# Shaping a minibinder against a Streptomyces helical domain

A tryptophan lies at the center of this binding site, its broad indole ring flanked by a hydrophobic patch on one side and charged helix residues on the other. The target is a ketopantoate reductase C-terminal domain-containing protein from Streptomyces, and the binder has 94 residues. All structures and effects on binding described here come from computer modelling, not from measurement.

Target sequence: MTWGTNPGVINRELSKRLAAGRDRRLTQLADAATRWGGHVPEDPGITELADLLETAAADVPAPPGDPGHTARPGAPGHPARTLLAGAVENLRAAARLGGHLPAVTLWHLQRAIDQEHTAHQQTVPAQRQGRT

Starting binder sequence: LLELIRSAPLSPQQRDVLLYMFARIERAAPTLSPEEYRARHRELAEFVAWLLSPDGADFQIPISEADLADPAKLAQYQRQDKVFKRFFERIYRL

The predicted pose of the binder on its target:
Amino acid sequence: MTWGTNPGVINRELSKRLAAGRDRRLTQLADAATRWGGHVPEDPGITELADLLETAAADVPAPPGDPGHTARPGAPGHPARTLLAGAVENLRAAARLGGHLPAVTLWHLQRAIDQEHTAHQQTVPAQRQGRT
Amino acid sequence: LLELIRSAPLSPQQRDVLLYMFARIERAAPTLSPEEYRARHRELAEFVAWLLSPDGADFQIPISEADLADPAKLAQYQRQDKVFKRFFERIYRL
Repeated sequence: MTWGTNPGVINRELSKRLAAGRDRRLTQLADAATRWGGHVPEDPGITELADLLETAAADVPAPPGDPGHTARPGAPGHPARTLLAGAVENLRAAARLGGHLPAVTLWHLQRAIDQEHTAHQQTVPAQRQGRT
Repeated sequence: LLELIRSAPLSPQQRDVLLYMFARIERAAPTLSPEEYRARHRELAEFVAWLLSPDGADFQIPISEADLADPAKLAQYQRQDKVFKRFFERIYRL
């Protein structure tokens, strides 16, 4: 490998770091989709992950302590549904970029990850307490 | 810095990006040294200044499908993406 004064070599290294960052975030989103019950294929694309999380959002149950009530799309719903919908919107936006804007793509992926993480936290106390 | 983000003549979309980045810096603050915290605030202030400059004023996230279909706008966003990379890198890990 040659350290060069060539700007093209430096730009390729930056491109590699951006691509690695994208792949890391896609892996995090695939893990998230699995946690929500999706069957994630190997090397899923952004659109596939968006589809899986969209399905998961529709299936989010009513919060514990709200007996007999099932939230519907369009009603005041579980905050996790809203957060997952936002994550899906970010993934759809990332997919539309078509690889042309690597840093804006990463911003969308990271925001989707953060929204999913928060959504998951809002369901975790029920899972931890499921032994009662 | 928060007062600058809220009062500056920015679009709602630009303000949303900045408020999100600000919130992430504040959430991370307990794990940052004072110097790291100040550096991130400085980077975000520089991003605001860039958005107020002619070079950044029309940078919007999310980017519209119409703009993605326009070769001149897409080329503009590609130049701006390189600048945004710096701000993203300093606030997030690549």

The tryptophan is target Trp107, which initially meets binder Val17, Tyr20, Ile61, Phe84 and Phe88. Binder Asp81 hydrogen-bonds to the backbone of target Ala103 and Val104, while binder Arg24 forms a salt bridge with target Asp114. Each step mutates the binder and compares the result with the parent sequence, the best design up to that point.

Step 1. The mutation p.Phe88Ala leaves predicted affinity about the same, and the parent sequence stands. In binder helix 5, the phenyl ring rests against target Arg25, Leu106, Trp107 and Gln110, whereas alanine holds no lasting contact. Binder Leu94 now reaches target Ala103 and Leu106, which may compensate for the missing ring.

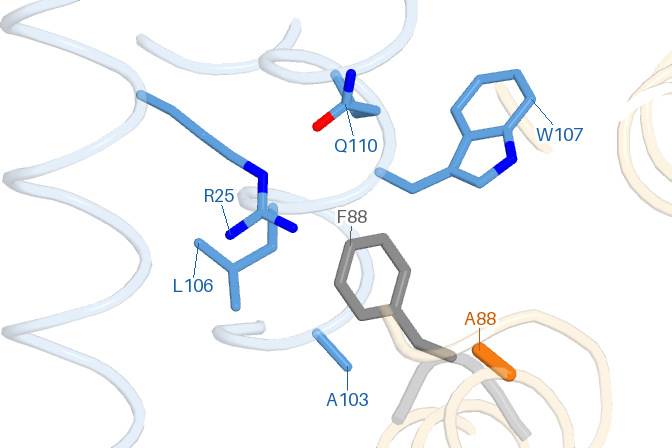
Mutation p.Phe88Ala near target Arg25, Leu106, Trp107 and Gln110, with the old side chain gray, the new one orange and target residues blue. These views use one predicted model apiece and draw its polar contacts as dashes; some don't hold up in repeat predictions, and the text doesn't count them.

Step 2. The pair p.Ser64Thr + p.Lys85Ala is computed to be favorable and enters the parent sequence. Loop position 64 makes no stable contact with either side chain. In helix 5, Lys85 touches target Leu14, Leu18 and Ala103 but puts a positive charge near target Arg17. Alanine keeps the leucine contacts without that charge. Relief of repulsion is a plausible explanation, although neither mutation is tested alone.

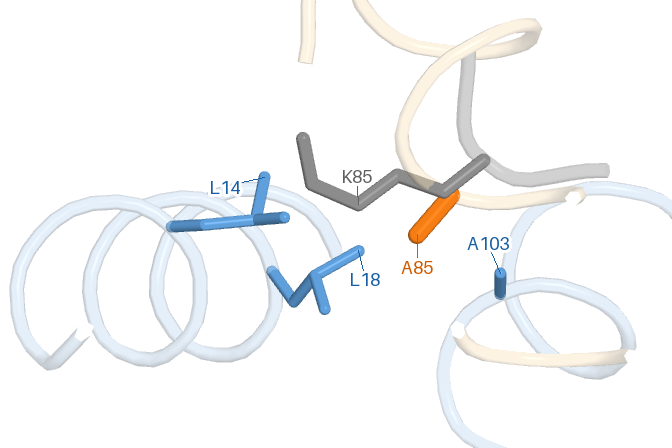
Mutation p.Lys85Ala beside target Leu14, Leu18 and Ala103.

Step 3. With p.Ile61Trp + p.Glu65Phe, predicted affinity is much lower, and both are discarded. Loop residue Ile61 lies against target Val104 and Trp107, but tryptophan retains only Trp107. Phenylalanine in helix 4 gives up the salt bridge from Glu65 to target Arg96. The binder also shifts, and Ala85 loses target Leu18. Crowding at position 61, the lost charge pair or both could be responsible.

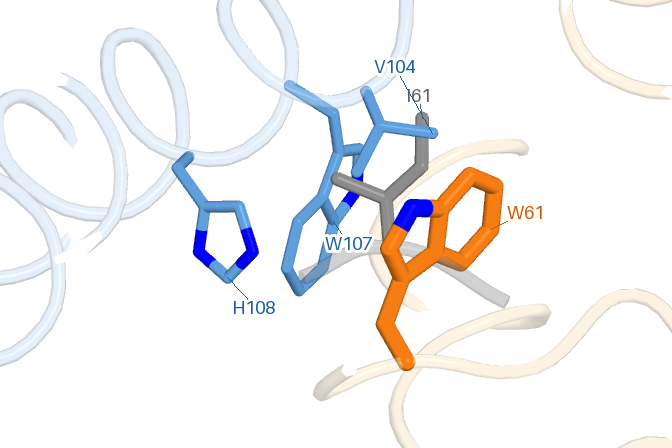
Mutation p.Ile61Trp near target Val104, Trp107 and His108, with the old binder superimposed on the new pose.

Step 4. The predicted effect of p.Leu74Asp is neutral, so leucine stays. This helix 5 residue exchanges nonpolar contact with target His100 for a hydrogen bond to it. Histidine offers both a flat ring and polar nitrogens, which may explain why either partner serves.

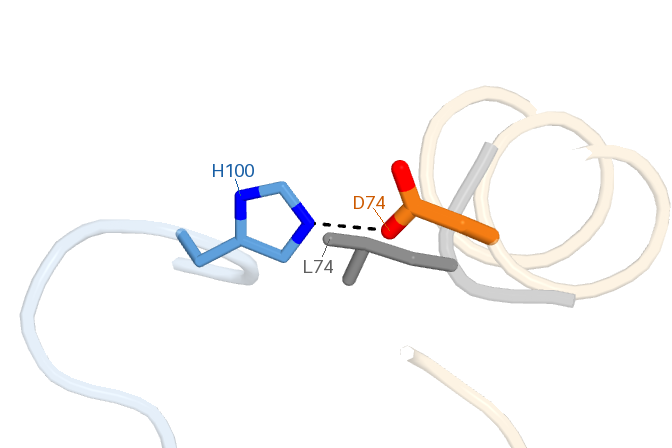
Mutation p.Leu74Asp beside target His100.

Step 5. The variant p.Lys82Gln + p.Arg86Tyr performs like the parent sequence in silico and is set aside. Both positions are in helix 5. Lys82 leans on target Ile10, while glutamine only grazes Asn11 and Leu14. Arg86 brushes target Leu14, and tyrosine finds no regular partner. These peripheral contacts appear to contribute little.

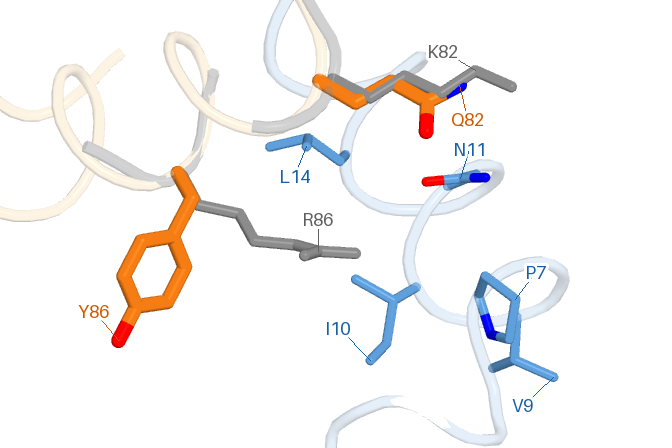
Mutations p.Lys82Gln + p.Arg86Tyr near target Ile10, Asn11 and Leu14.

Step 6. The combination p.Arg24Tyr + p.Gln78Thr is strongly disfavored by the calculation and is dropped. In the parent sequence, Arg24 of helix 2 touches target Gln110 and pairs with Asp114, while Gln78 of helix 5 meets target Leu101. The variant cannot be placed reliably, so its contacts are unknown. A bulky ring might fit poorly at position 24, or β-branched threonine might disturb helix 5.

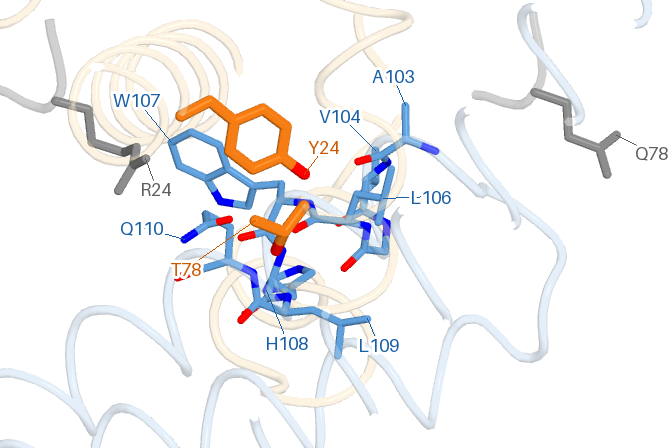
Mutations p.Arg24Tyr + p.Gln78Thr overlaid on the earlier design's pose, with target residues Ala103 through Gln110.

Step 7. On its own, p.Pro62Leu outperforms the parent sequence in silico and is adopted. Proline and leucine both merely skim target His108, and the differences lie with their loop neighbors. Binder Ile61 gains a backbone hydrogen bond to His108, and Ile63 moves from target Val104 to Leu97. Proline restricts backbone geometry, so its removal probably lets the loop settle more closely against the target.

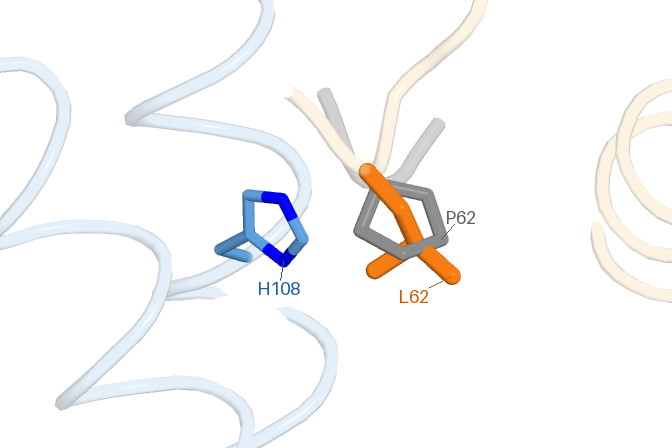
Mutation p.Pro62Leu near target His108.

Step 8. For p.Glu35Ala, the calculation shows no appreciable change, and glutamate remains. This helix 3 position lies away from the target with either side chain. Binder Leu68 picks up a contact with target His100, without evident benefit.

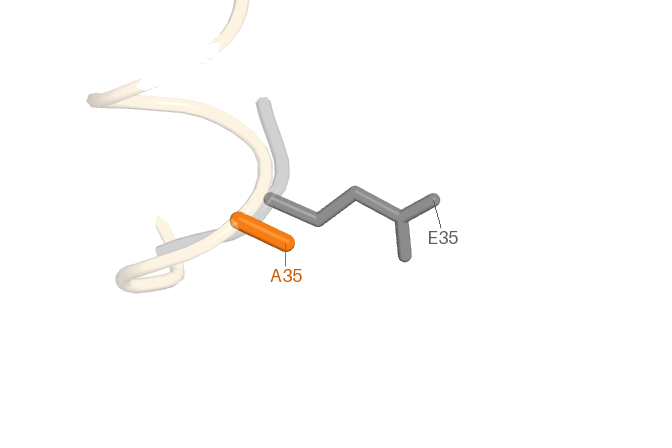
Mutation p.Glu35Ala, with no target residue near enough to show.

Step 9. Predicted affinity holds level with p.Leu32Ile + p.Ile61Val, and neither is retained. Loop position 32 stays off the interface. Valine at 61 preserves the contacts with target Val104, Trp107 and His108, including the backbone hydrogen bond, so the extra carbon of isoleucine seems dispensable.

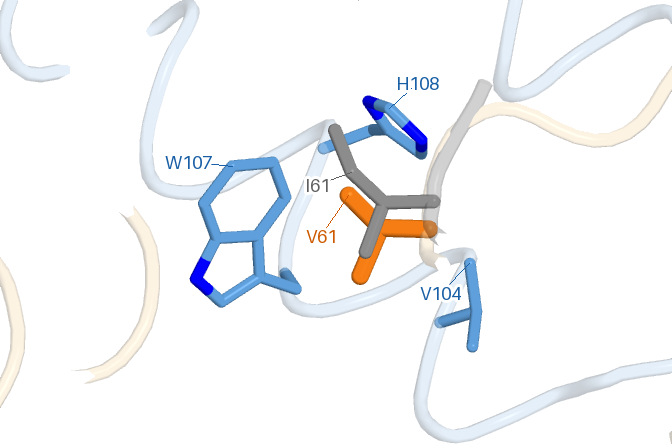
Mutation p.Ile61Val against target Val104, Trp107 and His108.

Step 10. The pair p.Asp81Leu + p.Phe84Tyr is computed to be highly unfavorable and is rejected. No dependable binding arrangement emerges for this helix 5 variant. In the parent sequence, Phe84 covers target Ala103, Val104 and Trp107. Asp81 touches target Leu101, Pro102 and Ala103 and hydrogen-bonds to the backbone of Ala103 and Val104. Those residues lie at the start of a helix, where free amide groups suit a carboxylate. Leucine cannot accept such bonds, a likely cost, though the tyrosine is introduced at the same time.

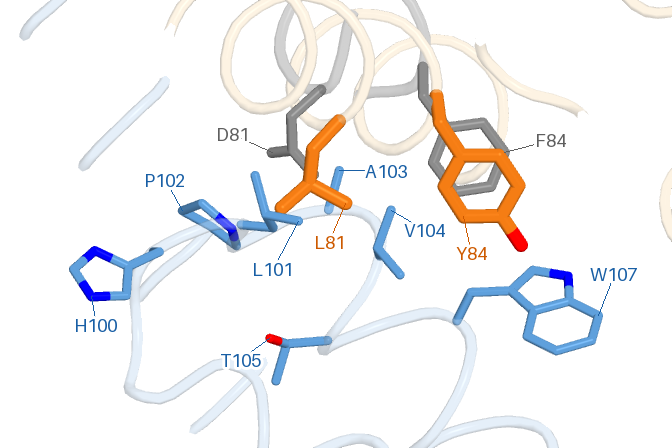
Mutations p.Asp81Leu + p.Phe84Tyr overlaid on the earlier design's pose, near target Leu101, Pro102, Ala103, Val104 and Trp107.

Step 11. The variant p.Phe84Tyr + p.Phe88Met is neither favored nor disfavored by the calculation, leaving the parent sequence unchanged. Tyr84 keeps target Ala103 and Val104, and Met88 meets Ala103 and Leu106, but both lose Trp107. The salt bridges from binder Asp16 to target Arg111 and from binder Arg24 to target Asp114 also lapse. Because Tyr84 is tolerated here, the loss of Asp81 becomes the likelier cause of the result in step 10.

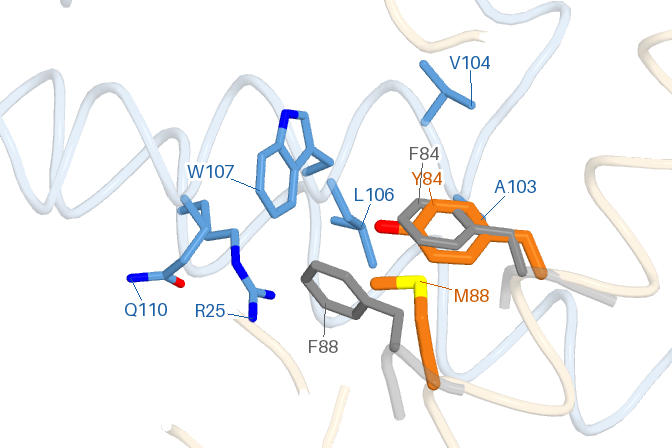
Mutations p.Phe84Tyr + p.Phe88Met near target Ala103, Val104, Leu106 and Trp107.

Step 12. Introducing p.Phe88Trp + p.Leu94Asp makes little difference to predicted affinity, and the pair is not kept. Trp88 retains target Leu106 and Trp107 and trades Arg25 for Gln110. At the binder's C terminus, Leu94 makes a backbone hydrogen bond to target Arg24, whereas aspartate forms salt bridges with target Arg24 and Arg25. Such exposed charge pairs compete with water, which may limit their value.

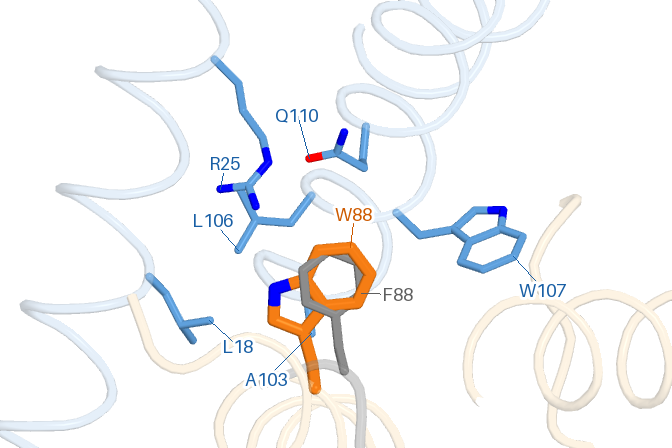
Mutation p.Phe88Trp near target Arg25, Leu106, Trp107 and Gln110.

Step 13. In silico, p.Ile61Leu + p.Glu89Ser roughly matches the parent sequence, which therefore stands. Leu61 keeps target Val104, Trp107 and the backbone hydrogen bond to His108, though it no longer nestles against that histidine. In helix 5, serine loses the salt bridge from Glu89 to target Arg17 and only brushes Leu14 and Arg17. That bridge appears optional.

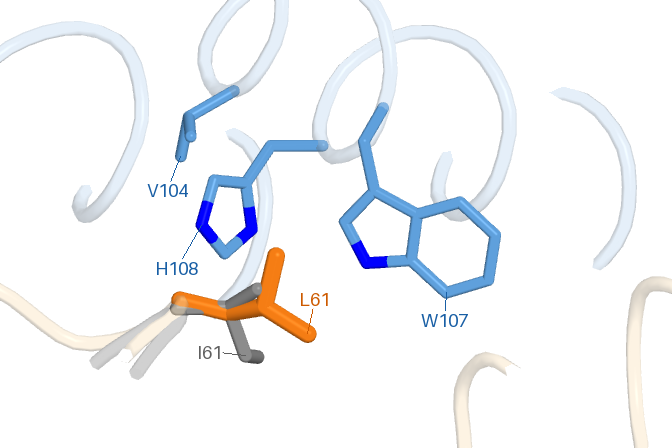
Mutation p.Ile61Leu against target Val104, Trp107 and His108.

Step 14. The predicted effect of p.Asp16Ser + p.Leu74Tyr is negative, so both are abandoned. Serine in helix 2 loses the salt bridge to target Arg111. Tyr74 extends the contact with target His100 by adding a hydrogen bond and reaching Leu101, but binder Asp81 loses target Pro102 and Ala85 loses Leu18. The larger ring may displace helix 5. The missing bridge could also contribute, although it lapses without penalty in step 11.

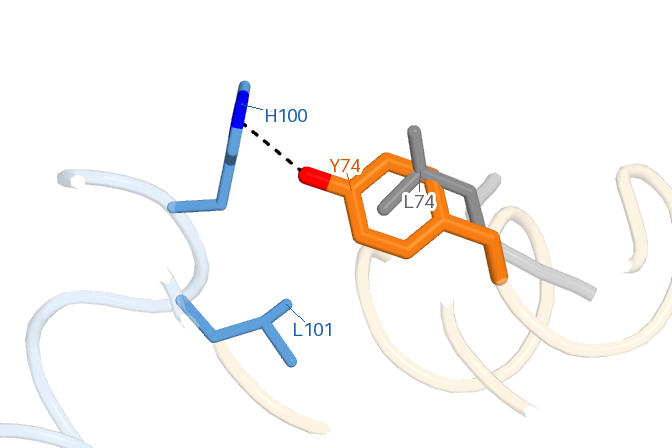
Mutation p.Leu74Tyr beside target His100 and Leu101.

Step 15. Predicted affinity is higher with p.Gln60Lys + p.Tyr92Met, and this variant becomes the parent sequence. Loop position 60 only grazes target Val104, before and after. In helix 5, Tyr92 lightly touches target Trp107, and methionine does the same while also brushing Gln110. Elsewhere, binder Ile63 gains target Leu101, and Leu68 moves from target Leu97 to Arg96. These small differences do not clearly explain the gain or assign it to either mutation.

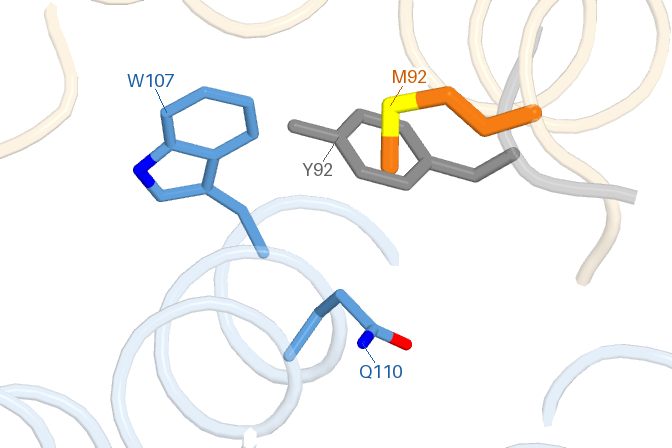
Mutation p.Tyr92Met near target Trp107 and Gln110.

Step 16. The variant p.Tyr20Lys + p.Leu68Tyr underperforms in silico and is discarded. Tyr20 of helix 2 spans target Trp107, Gln110, Arg111 and Asp114, hydrogen-bonding to the last. Lysine keeps only Trp107 and Arg111 and brings like charges together, while binder Asp16 loses its bridge to Arg111. In helix 4, Tyr68 retains target His100 and trades Arg96 for Leu97, bonding to its backbone. Binder Ile63 and Glu65 also lose their hold on Arg96. Repulsion at position 20 is a reasonable suspect, but either mutation could be costly.

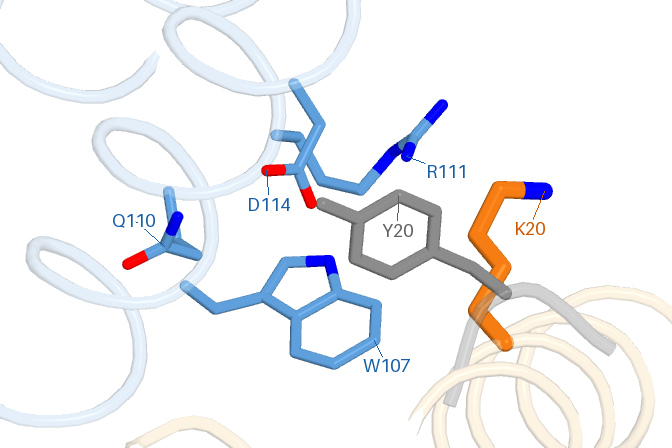
Mutation p.Tyr20Lys near target Trp107, Gln110, Arg111 and Asp114.

Step 17. The single mutation p.Arg24Gln is computed to be roughly neutral, and arginine is retained. Glutamine replaces the salt bridge to target Asp114 with a glancing contact, and binder Leu94 loses a backbone hydrogen bond to target Arg25. Loss of the bridge alone is therefore unlikely to explain step 6.

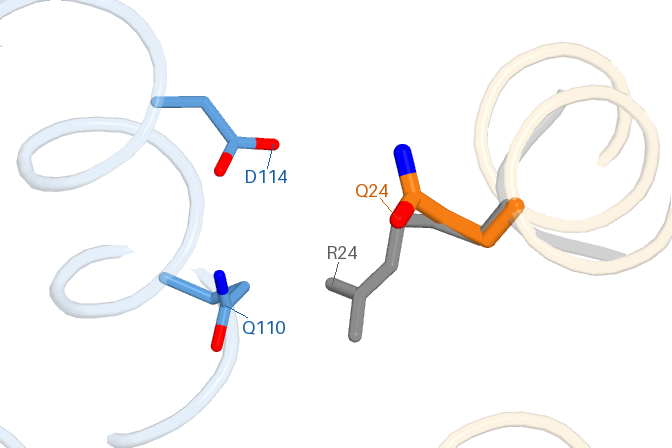
Mutation p.Arg24Gln near target Gln110 and Asp114.

The best design is the one from step 15, carrying p.Gln60Lys + p.Pro62Leu + p.Ser64Thr + p.Lys85Ala + p.Tyr92Met. It far outperforms the starting binder in silico, and its interface is predicted with confidence.

Final binder sequence: LLELIRSAPLSPQQRDVLLYMFARIERAAPTLSPEEYRARHRELAEFVAWLLSPDGADFKILITEADLADPAKLAQYQRQDKVFARFFERIMRL

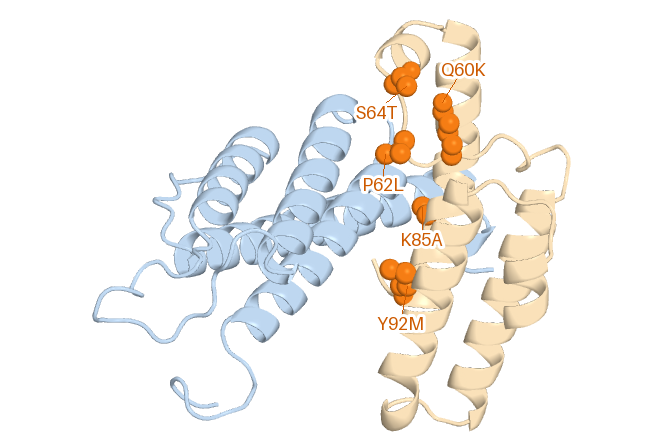
The final complex, with the target pale blue, the binder pale orange and side chains that differ from the start as orange spheres.

For this target, the predictions favor a hydrophobic cover over Ala103, Val104 and Trp107, supplied by binder Val17, Tyr20, Phe59, Ile61 and Phe84. Position 61 accepts isoleucine, valine or leucine, and position 88 tolerates sizes from alanine to tryptophan. The polar features most worth preserving appear to be binder Asp81, which bonds to the target backbone, and Tyr20, which bonds to target Asp114. The calculations also prefer leucine over proline at 62, and the best design has a small, uncharged residue at 85, facing target Leu14 and Leu18. Salt bridges from binder positions 24, 89 and 94 seem to matter little.

The features to avoid are inferred from paired mutations and are less certain. They are positive charge at binder positions 20 and 85, close to target Arg111 and Arg17, a nonpolar replacement for Asp81, and bulky aromatic rings at binder positions 24, 61 and 74.